Designing a minibinder for a bacterial sugar phosphate isomerase/epimerase

Target sequence: MMVGYHAHTQALPTTWDEACAQSPYNGINLDLGHYTAAGNKDQIEFVKKHHDRITSMHLKDRKNKEHGEANTPWGEGDTPLKEVLQLMKKEGYKFPATIEVEYPIPDGSDSVKEVGKCLAYAKAALA

Starting binder: QSPYSESFLILGIIEEDDGTLKVLVISEREPSRIYVYYDNGNGEFDPEIYPLSDPRYEAIVREFQ

Modelled complex:
């Protein structure tokens, strides 16, 4: 069983390299929104390269560094969520994933309703 | 940090015989319940709530503990 290491907006493509090389029990806890907000543009290449070491994927949308890094409803940010979801389906990746509701909740909504919207986005992306 | 920040672990996806998808999630804030999101046919997902002990989902829940 691997232990996933977190990184926030300081993440680089190489952040996990030393830990992963040190032990087969060290893994990557990948927050896709944090990775995007950190300024990285290689999300698809990163997931392809490291899929066997990802212990958890946190699915959320954020604007990238140039656009202010805000968490957004899915589809409104700069995170390549659609492309990552399509990659995961195409390749059959089995790592656990979480839906992260961290953007401001619209009036009349709640986190449970927002998960429903995230799932609708994901279904459309995978159609 | 958003005042409504919440993480939902995806436990699994079930496709019914009629093609309907069920997506099973658990809230890290309230992990005593399973939310089952049904594809309602209009491009929306509606949740229903079940206890962790529900016989249909018990095996899936054990796999993530």
């Amino acid at each position: 069983m691997m232990v996933g290491y977190h990184a926030h907006t300081q993440a680089l493509p190489t952040t996990w390299d030393e830990a992963c090389a040190q032990s087969p029990y060290n893994g990557i806890n990948l927050d896709l929104g944090h990775y995007t907000a950190a300024g990285n543009k290689d999300q698809i290449e990163f997931v392809k390269k490291h899929h066997d070491r990802i212990t958890s994927m946190h699915l959320k949308d954020r604007k990238n560094k140039e656009h202010g890094e805000a968490n957004t409803p899915w589809g409104e940010g700069d995170t390549p969520l659609k492309e990552v979801l399509q990659l995961m389906k195409k390749e059959g990746y089995k790592f656990p994933a979480t839906i992260e509701v961290e953007y401001p909740i619209p009036d009349g909504s709640d986190s449970v309703k927002e998960v429903g919207k995230c799932l609708a986005y994901a279904k459309a992306a995978l159609a | 940090q958003s005042p409504y920040s919440e993480s939902f672990l995806i436990l699994g996806i079930i496709e019914e015989d009629d093609g309907t998808l069920k997506v099973l999630v658990i809230s890290e804030r309230e992990p005593s319940r399973i939310y089952v999101y049904y594809d309602n046919g209009n491009g929306e997902f509606d949740p229903e709530i079940y206890p962790l002990s529900d016989p249909r989902y018990e095996a899936i829940v054990r796999e993530f503990q």

Every structure and binding outcome here comes from computation, not measurement.

1. Problem: The binder's loop residue Tyr4 rests against target Ile105. Is Tyr4Asn predicted to improve binding? Solution: Yes, and this variant becomes the parent for the next step. Asn4 makes no lasting contact, but the binder's Gly19 backbone now hydrogen-bonds to target Lys123, which binder Leu21 also meets. The gain may come from these distant changes.

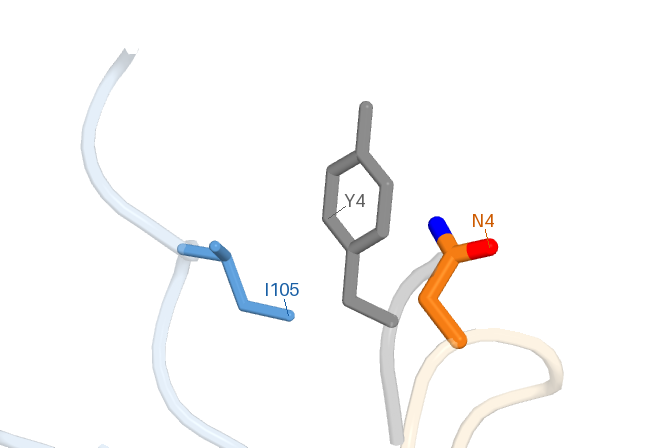
Tyr4Asn beside target Ile105, with the old side chain gray, the new one orange and target residues blue. In every panel, a dashed line is a polar contact in that particular model; the text follows the consensus of the predictions, so the two can differ.

2. Problem: Ile10, in the binder's first strand, shares a backbone hydrogen bond with target Ala97 and leans on target Ile99. Would Ile10Phe tighten or loosen the modelled grip? Solution: Loosen it, so the parent stays. The backbone bond survives, but the Ile99 contact goes, as do the Gly19 and Leu21 links to target Lys123. A rigid ring probably fits here less well than branched isoleucine.

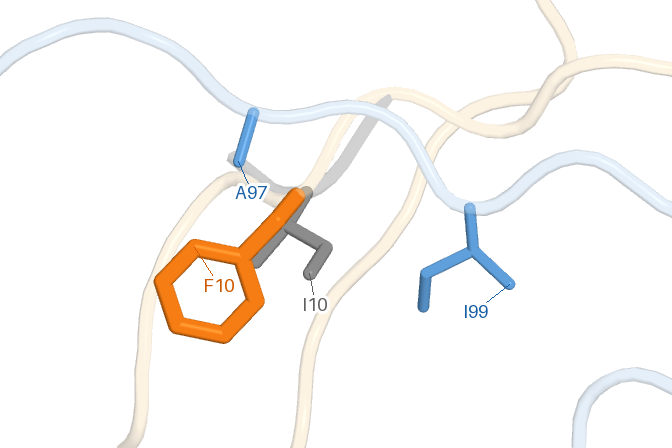
Ile10Phe with target Ala97 and Ile99.

3. Problem: Binder Leu9, on the same strand, lies against target Thr98. Would Leu9Thr be preferred over the parent? Solution: No, neither is predicted to bind better, and Leu9 stays. Thr9 hydrogen-bonds to Thr98, apparently an even trade for the nonpolar contact.

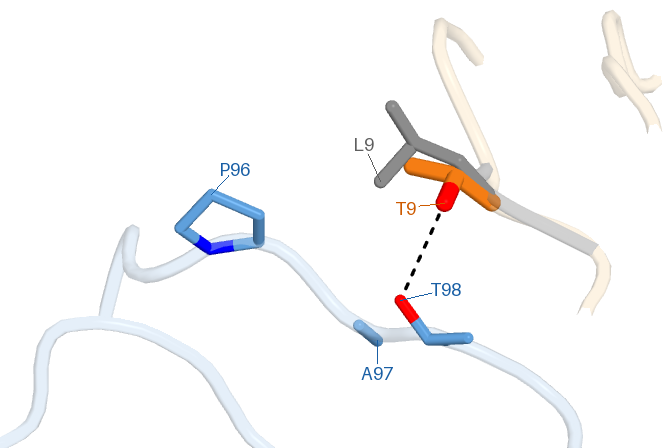
Leu9Thr with target Pro96, Ala97 and Thr98.

4. Problem: Binder Glu6 hydrogen-bonds to target Ser111 and, backbone to backbone, to target Val101. Pro47, in the fourth strand, touches target Val112. After Glu6Pro and Pro47Lys, does the binder hold on more or less avidly? Solution: Less avidly, the prediction says. Pro6 keeps the backbone bond and nestles against Val101 and Ser111, Lys47 still meets Val112, and binder Gln1 gains a hydrogen bond to target His58. However, the Ser111 hydrogen bond disappears, along with binder Ser7's bond to target Glu100 and the Gly19 and Leu21 contacts. Proline may strain the strand, though neither substitution is tested alone.

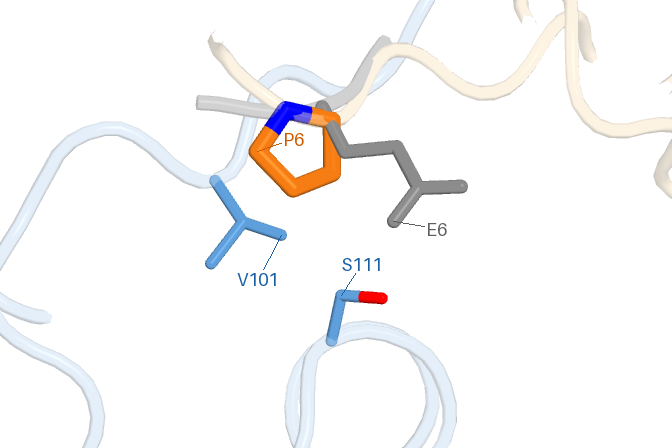
Glu6Pro with target Val101 and Ser111.

5. Problem: Phe45, in the binder's fourth strand, covers Gly116, Leu119, Ala120 and Lys123 on a target helix. Is there any binding benefit from Phe45Ser? Solution: None, it is a predicted liability. Ser45 loses touch with the helix, and the Gly19 and Leu21 contacts vanish, despite a new salt bridge from binder Asp46 to target Lys113. Small glycine and alanine leave a shallow surface that a ring likely covers better than serine can.

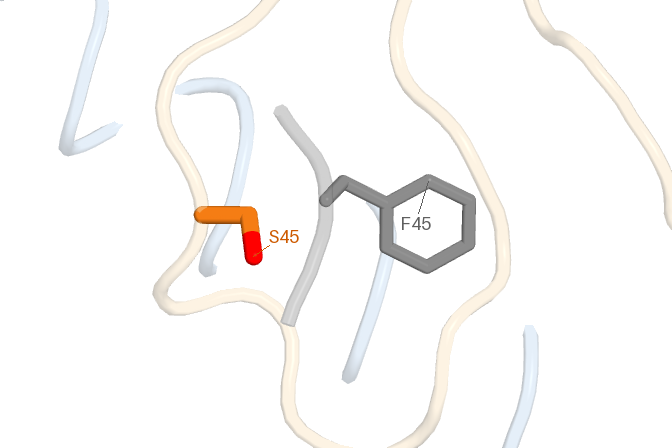
Phe45Ser, with no target residue close enough to draw.

6. Problem: Binder Gln1 grazes target Glu102, while Asp39, in the third strand, forms a salt bridge with target Lys123. Do Gln1Glu and Asp39Asn together improve, impair or maintain binding? Solution: They are predicted to impair it. Glu1 puts negative charge beside Glu102, neutral Asn39 only brushes Lys123, and binder Gly19 loses its hydrogen bond. Either the repulsion or the missing salt bridge could be responsible.

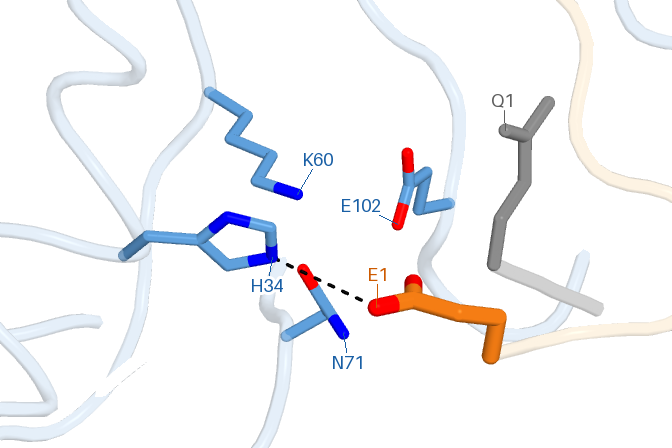
Gln1Glu with target His34, Lys60, Asn71 and Glu102.

7. Problem: Binder Ile10 still pairs with target Ala97 and contacts target Ile99. Does Ile10Tyr represent an improvement? Solution: No, a predicted regression. Tyr10 retains only the backbone bond, binder Leu9 leaves target Thr98, and Gly19 and Leu21 release target Lys123. As with phenylalanine, the ring seems to disturb how the binder sits.

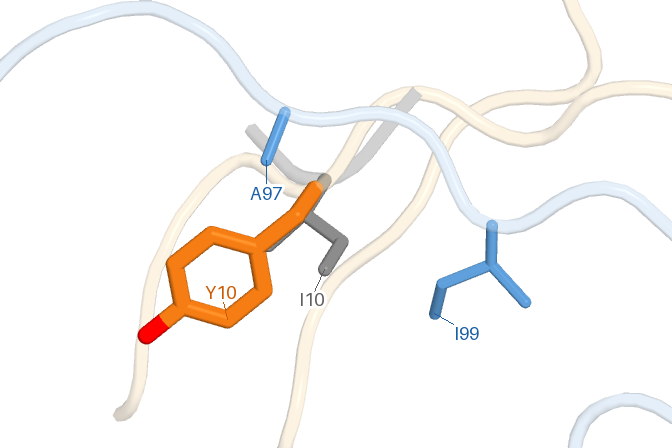
Ile10Tyr with target Ala97 and Ile99.

8. Problem: Tyr37, in the binder's third strand, hydrogen-bonds to the backbone of target Val112 and lies across Val112, Val115, Gly116 and Leu119. Binder Phe45 covers the adjoining stretch of that helix. Would Tyr37Ala with Phe45Tyr tighten or loosen the grip? Solution: Loosen it greatly in the model, which no longer places the binder reliably. Removing Tyr37's ring and hydroxyl is the likelier cause, but the added hydroxyl at position 45 could contribute.

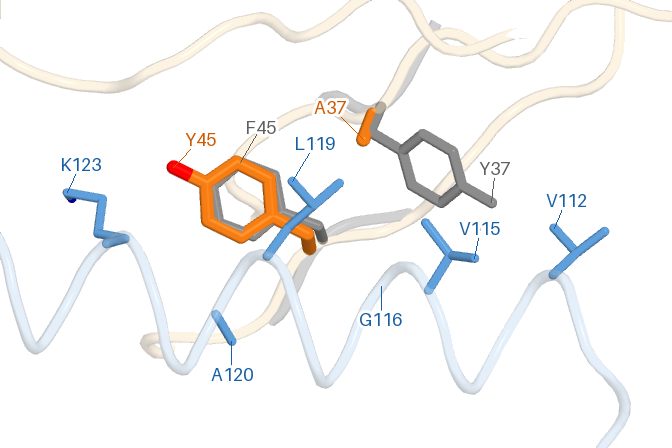
Tyr37Ala and Phe45Tyr with target Val112, Val115, Gly116, Leu119, Ala120 and Lys123.

9. Problem: Binder Phe8 pairs its backbone with target Ile99 and sets its ring among target Val101, Ser111, Val112 and Val115. Would Phe8Gly be preferred over the parent? Solution: No, the parent is predicted to bind far better, and the variant has no trustworthy bound arrangement. Glycine presumably empties this largely hydrophobic site and makes the pairing strand floppier.

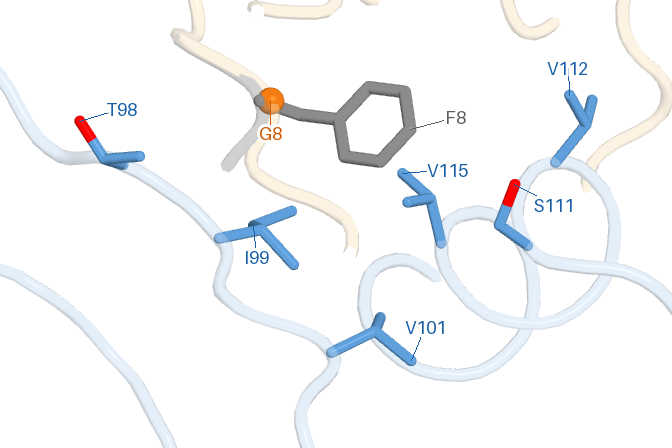
Phe8Gly with target Thr98, Ile99, Val101, Ser111, Val112 and Val115.

10. Problem: Binder Phe45 spans the target helix from Gly116 to Lys123. After Phe45Asn, is binding more or less avid? Solution: Less avid, by prediction. The pattern matches serine's: the helix contacts and the Gly19 and Leu21 links go, while binder Asp46 bridges to target Lys113. This patch appears to need a broad nonpolar partner.

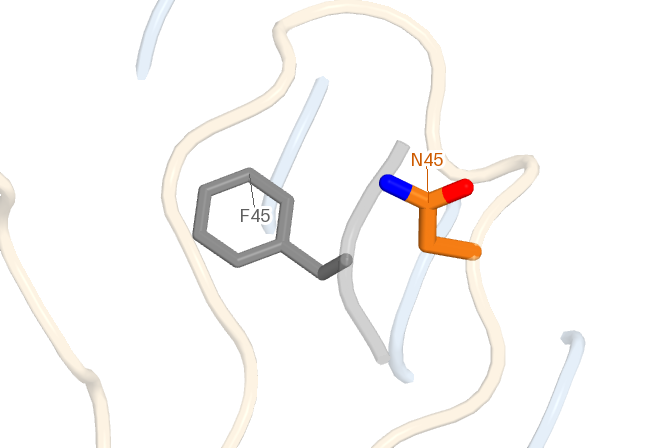
Phe45Asn, with no target residue near enough to show.

11. Problem: Binder Ile10 sits against target Ile99, its backbone bonded to target Ala97. Does Ile10Trp bring any benefit? Solution: None, it is a computed setback. Trp10 keeps the backbone bond and reaches target Leu59, Ile99, Leu119 and Ala122, yet the binder's Leu9, Gly19 and Leu21 lose their contacts. A bulky ring seems to gain locally at the expense of the wider fit.

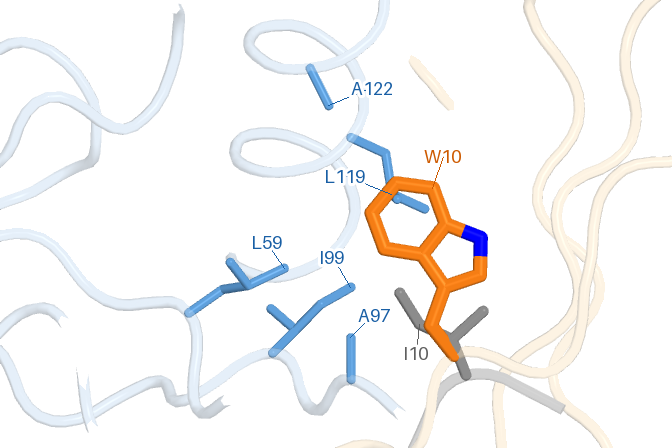
Ile10Trp with target Leu59, Ala97, Ile99, Leu119 and Ala122.

12. Problem: Val25 and Ile26, in the binder's second strand, have no persistent contact with the target. Do Val25Leu and Ile26Arg improve, impair or maintain binding? Solution: They are predicted to improve it, and the pair becomes the new parent. Leu25 reaches target Ile99, and binder Ile10 settles against target Ala97, while Arg26 engages nothing on the target. Leucine's extra length plausibly fills a hydrophobic gap, although its effect cannot be separated from arginine's.

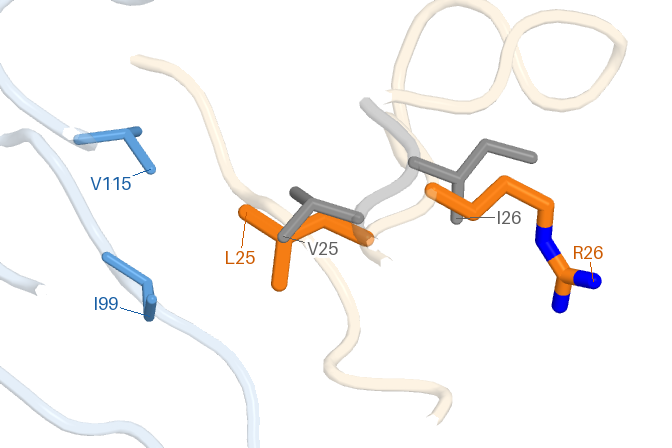
Val25Leu and Ile26Arg with target Ile99 and Val115.

13. Problem: The binder's loop residue Asn40 makes no regular contact with the target. Is Asn40Asp an improvement? Solution: No, predicted binding is neither better nor worse, so Asn40 stays. Asp40 also finds no partner, which probably leaves its charge with little effect.

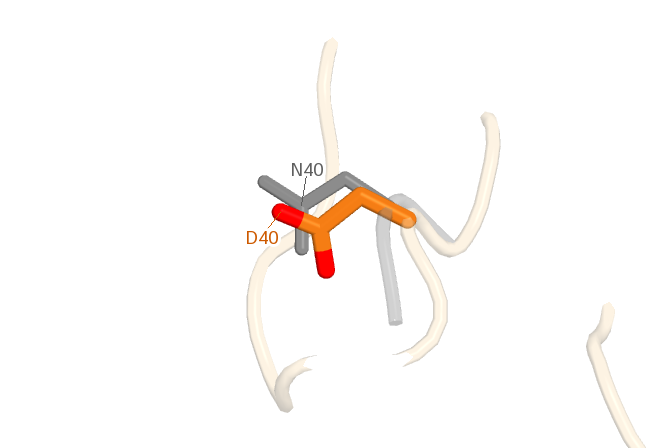
Asn40Asp, with no target residue within drawing range.

14. Problem: Neither Ser2, in a binder loop, nor Ile60, in the binder's helix, holds on to the target. Would Ser2Pro with Ile60Val tighten or loosen the grip? Solution: Loosen it, according to the model. Pro2 gains contact with target Glu102, Val60 stays out of the interface, and binder Phe45 slips off target Gly116. These small shifts do not clearly explain the decline or single out either substitution.

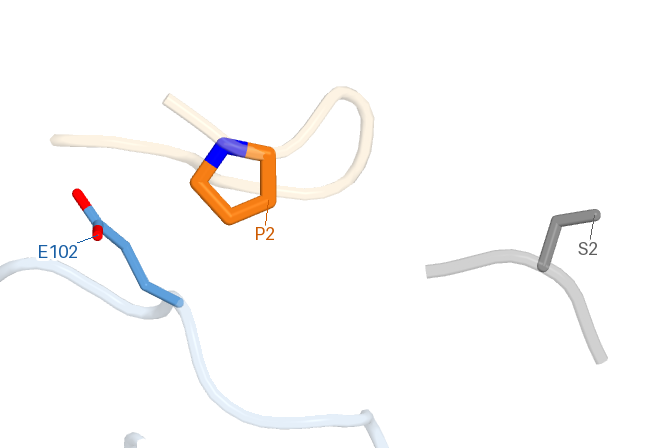
Ser2Pro with target Glu102.

15. Problem: Binder Asn4 only skims target Val101 and Ile105, and binder Leu9 rests on target Thr98. Would Asn4Phe with Leu9Glu be preferred over the parent? Solution: No, they are expected to bind about equally, and the parent stays. Phe4 leans on Ile105, while Glu9 just brushes target Ala97 and Thr98. The changes may cancel, or both positions may be forgiving.

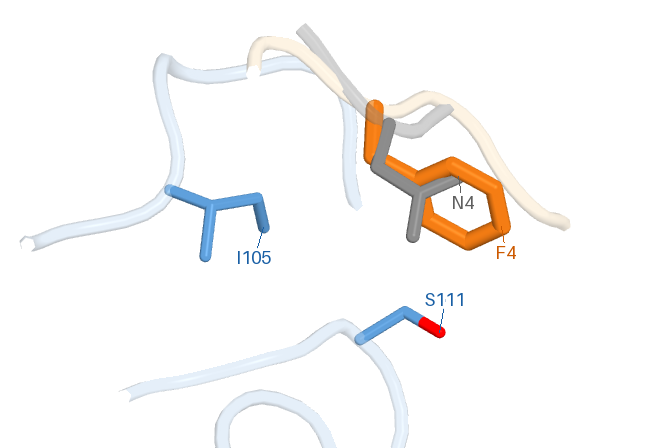
Asn4Phe with target Ile105 and Ser111.

16. Problem: The binder's loop residue Asp17 has no stable partner on the target. After Asp17Lys, is binding more or less avid? Solution: Apparently neither, as predicted binding looks unchanged, and Asp17 stays. Lys17 finds no partner either, likely why reversing the charge matters so little.

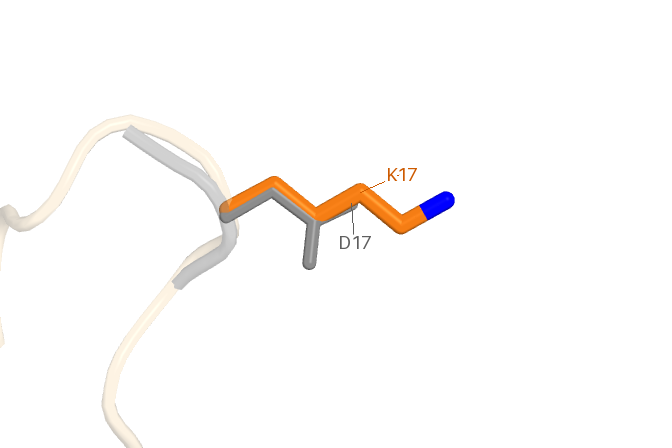
Asp17Lys, with no target residue close enough to appear.

The best design carries Tyr4Asn, Val25Leu and Ile26Arg. It has a confidently modelled interface and is predicted to bind better than the starting binder.

Final binder: QSPNSESFLILGIIEEDDGTLKVLLRSEREPSRIYVYYDNGNGEFDPEIYPLSDPRYEAIVREFQ

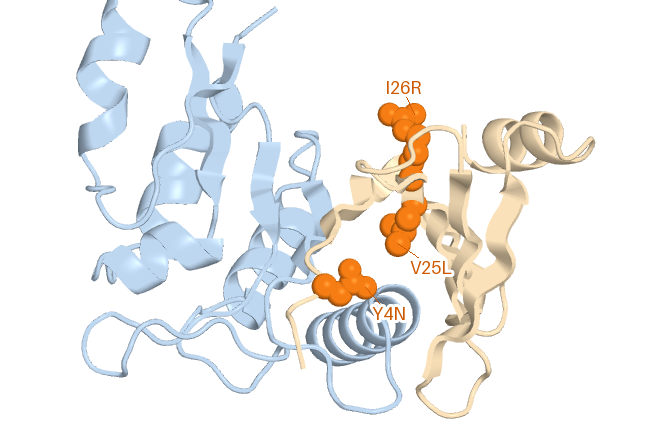
The whole final complex, with the target pale blue, the binder pale orange and side chains that differ from the start as orange spheres.

For this target, the predictions favor a binder strand whose residues 6, 8 and 10 pair with the backbone of target Val101, Ile99 and Ala97. That strand does best with a hydrophobic ring at 8 and branched isoleucine at 10, backed by leucine at 25, which was tested only alongside Arg26. Binder Glu6 and Ser7 add hydrogen bonds to target Ser111 and Glu100. The target helix favors aromatic cover from binder Tyr37 and Phe45, with an acidic residue at 39 facing target Lys123.

The predictions argue against glycine at binder position 8, aromatics at 10 and small polar residues at 45. Proline at 2 or 6, alanine at 37, neutralizing Asp39 and an acid near target Glu102 are also suspect, though each was tried only with another substitution. Binder positions 9, 17 and 40 appear to tolerate the changes tried.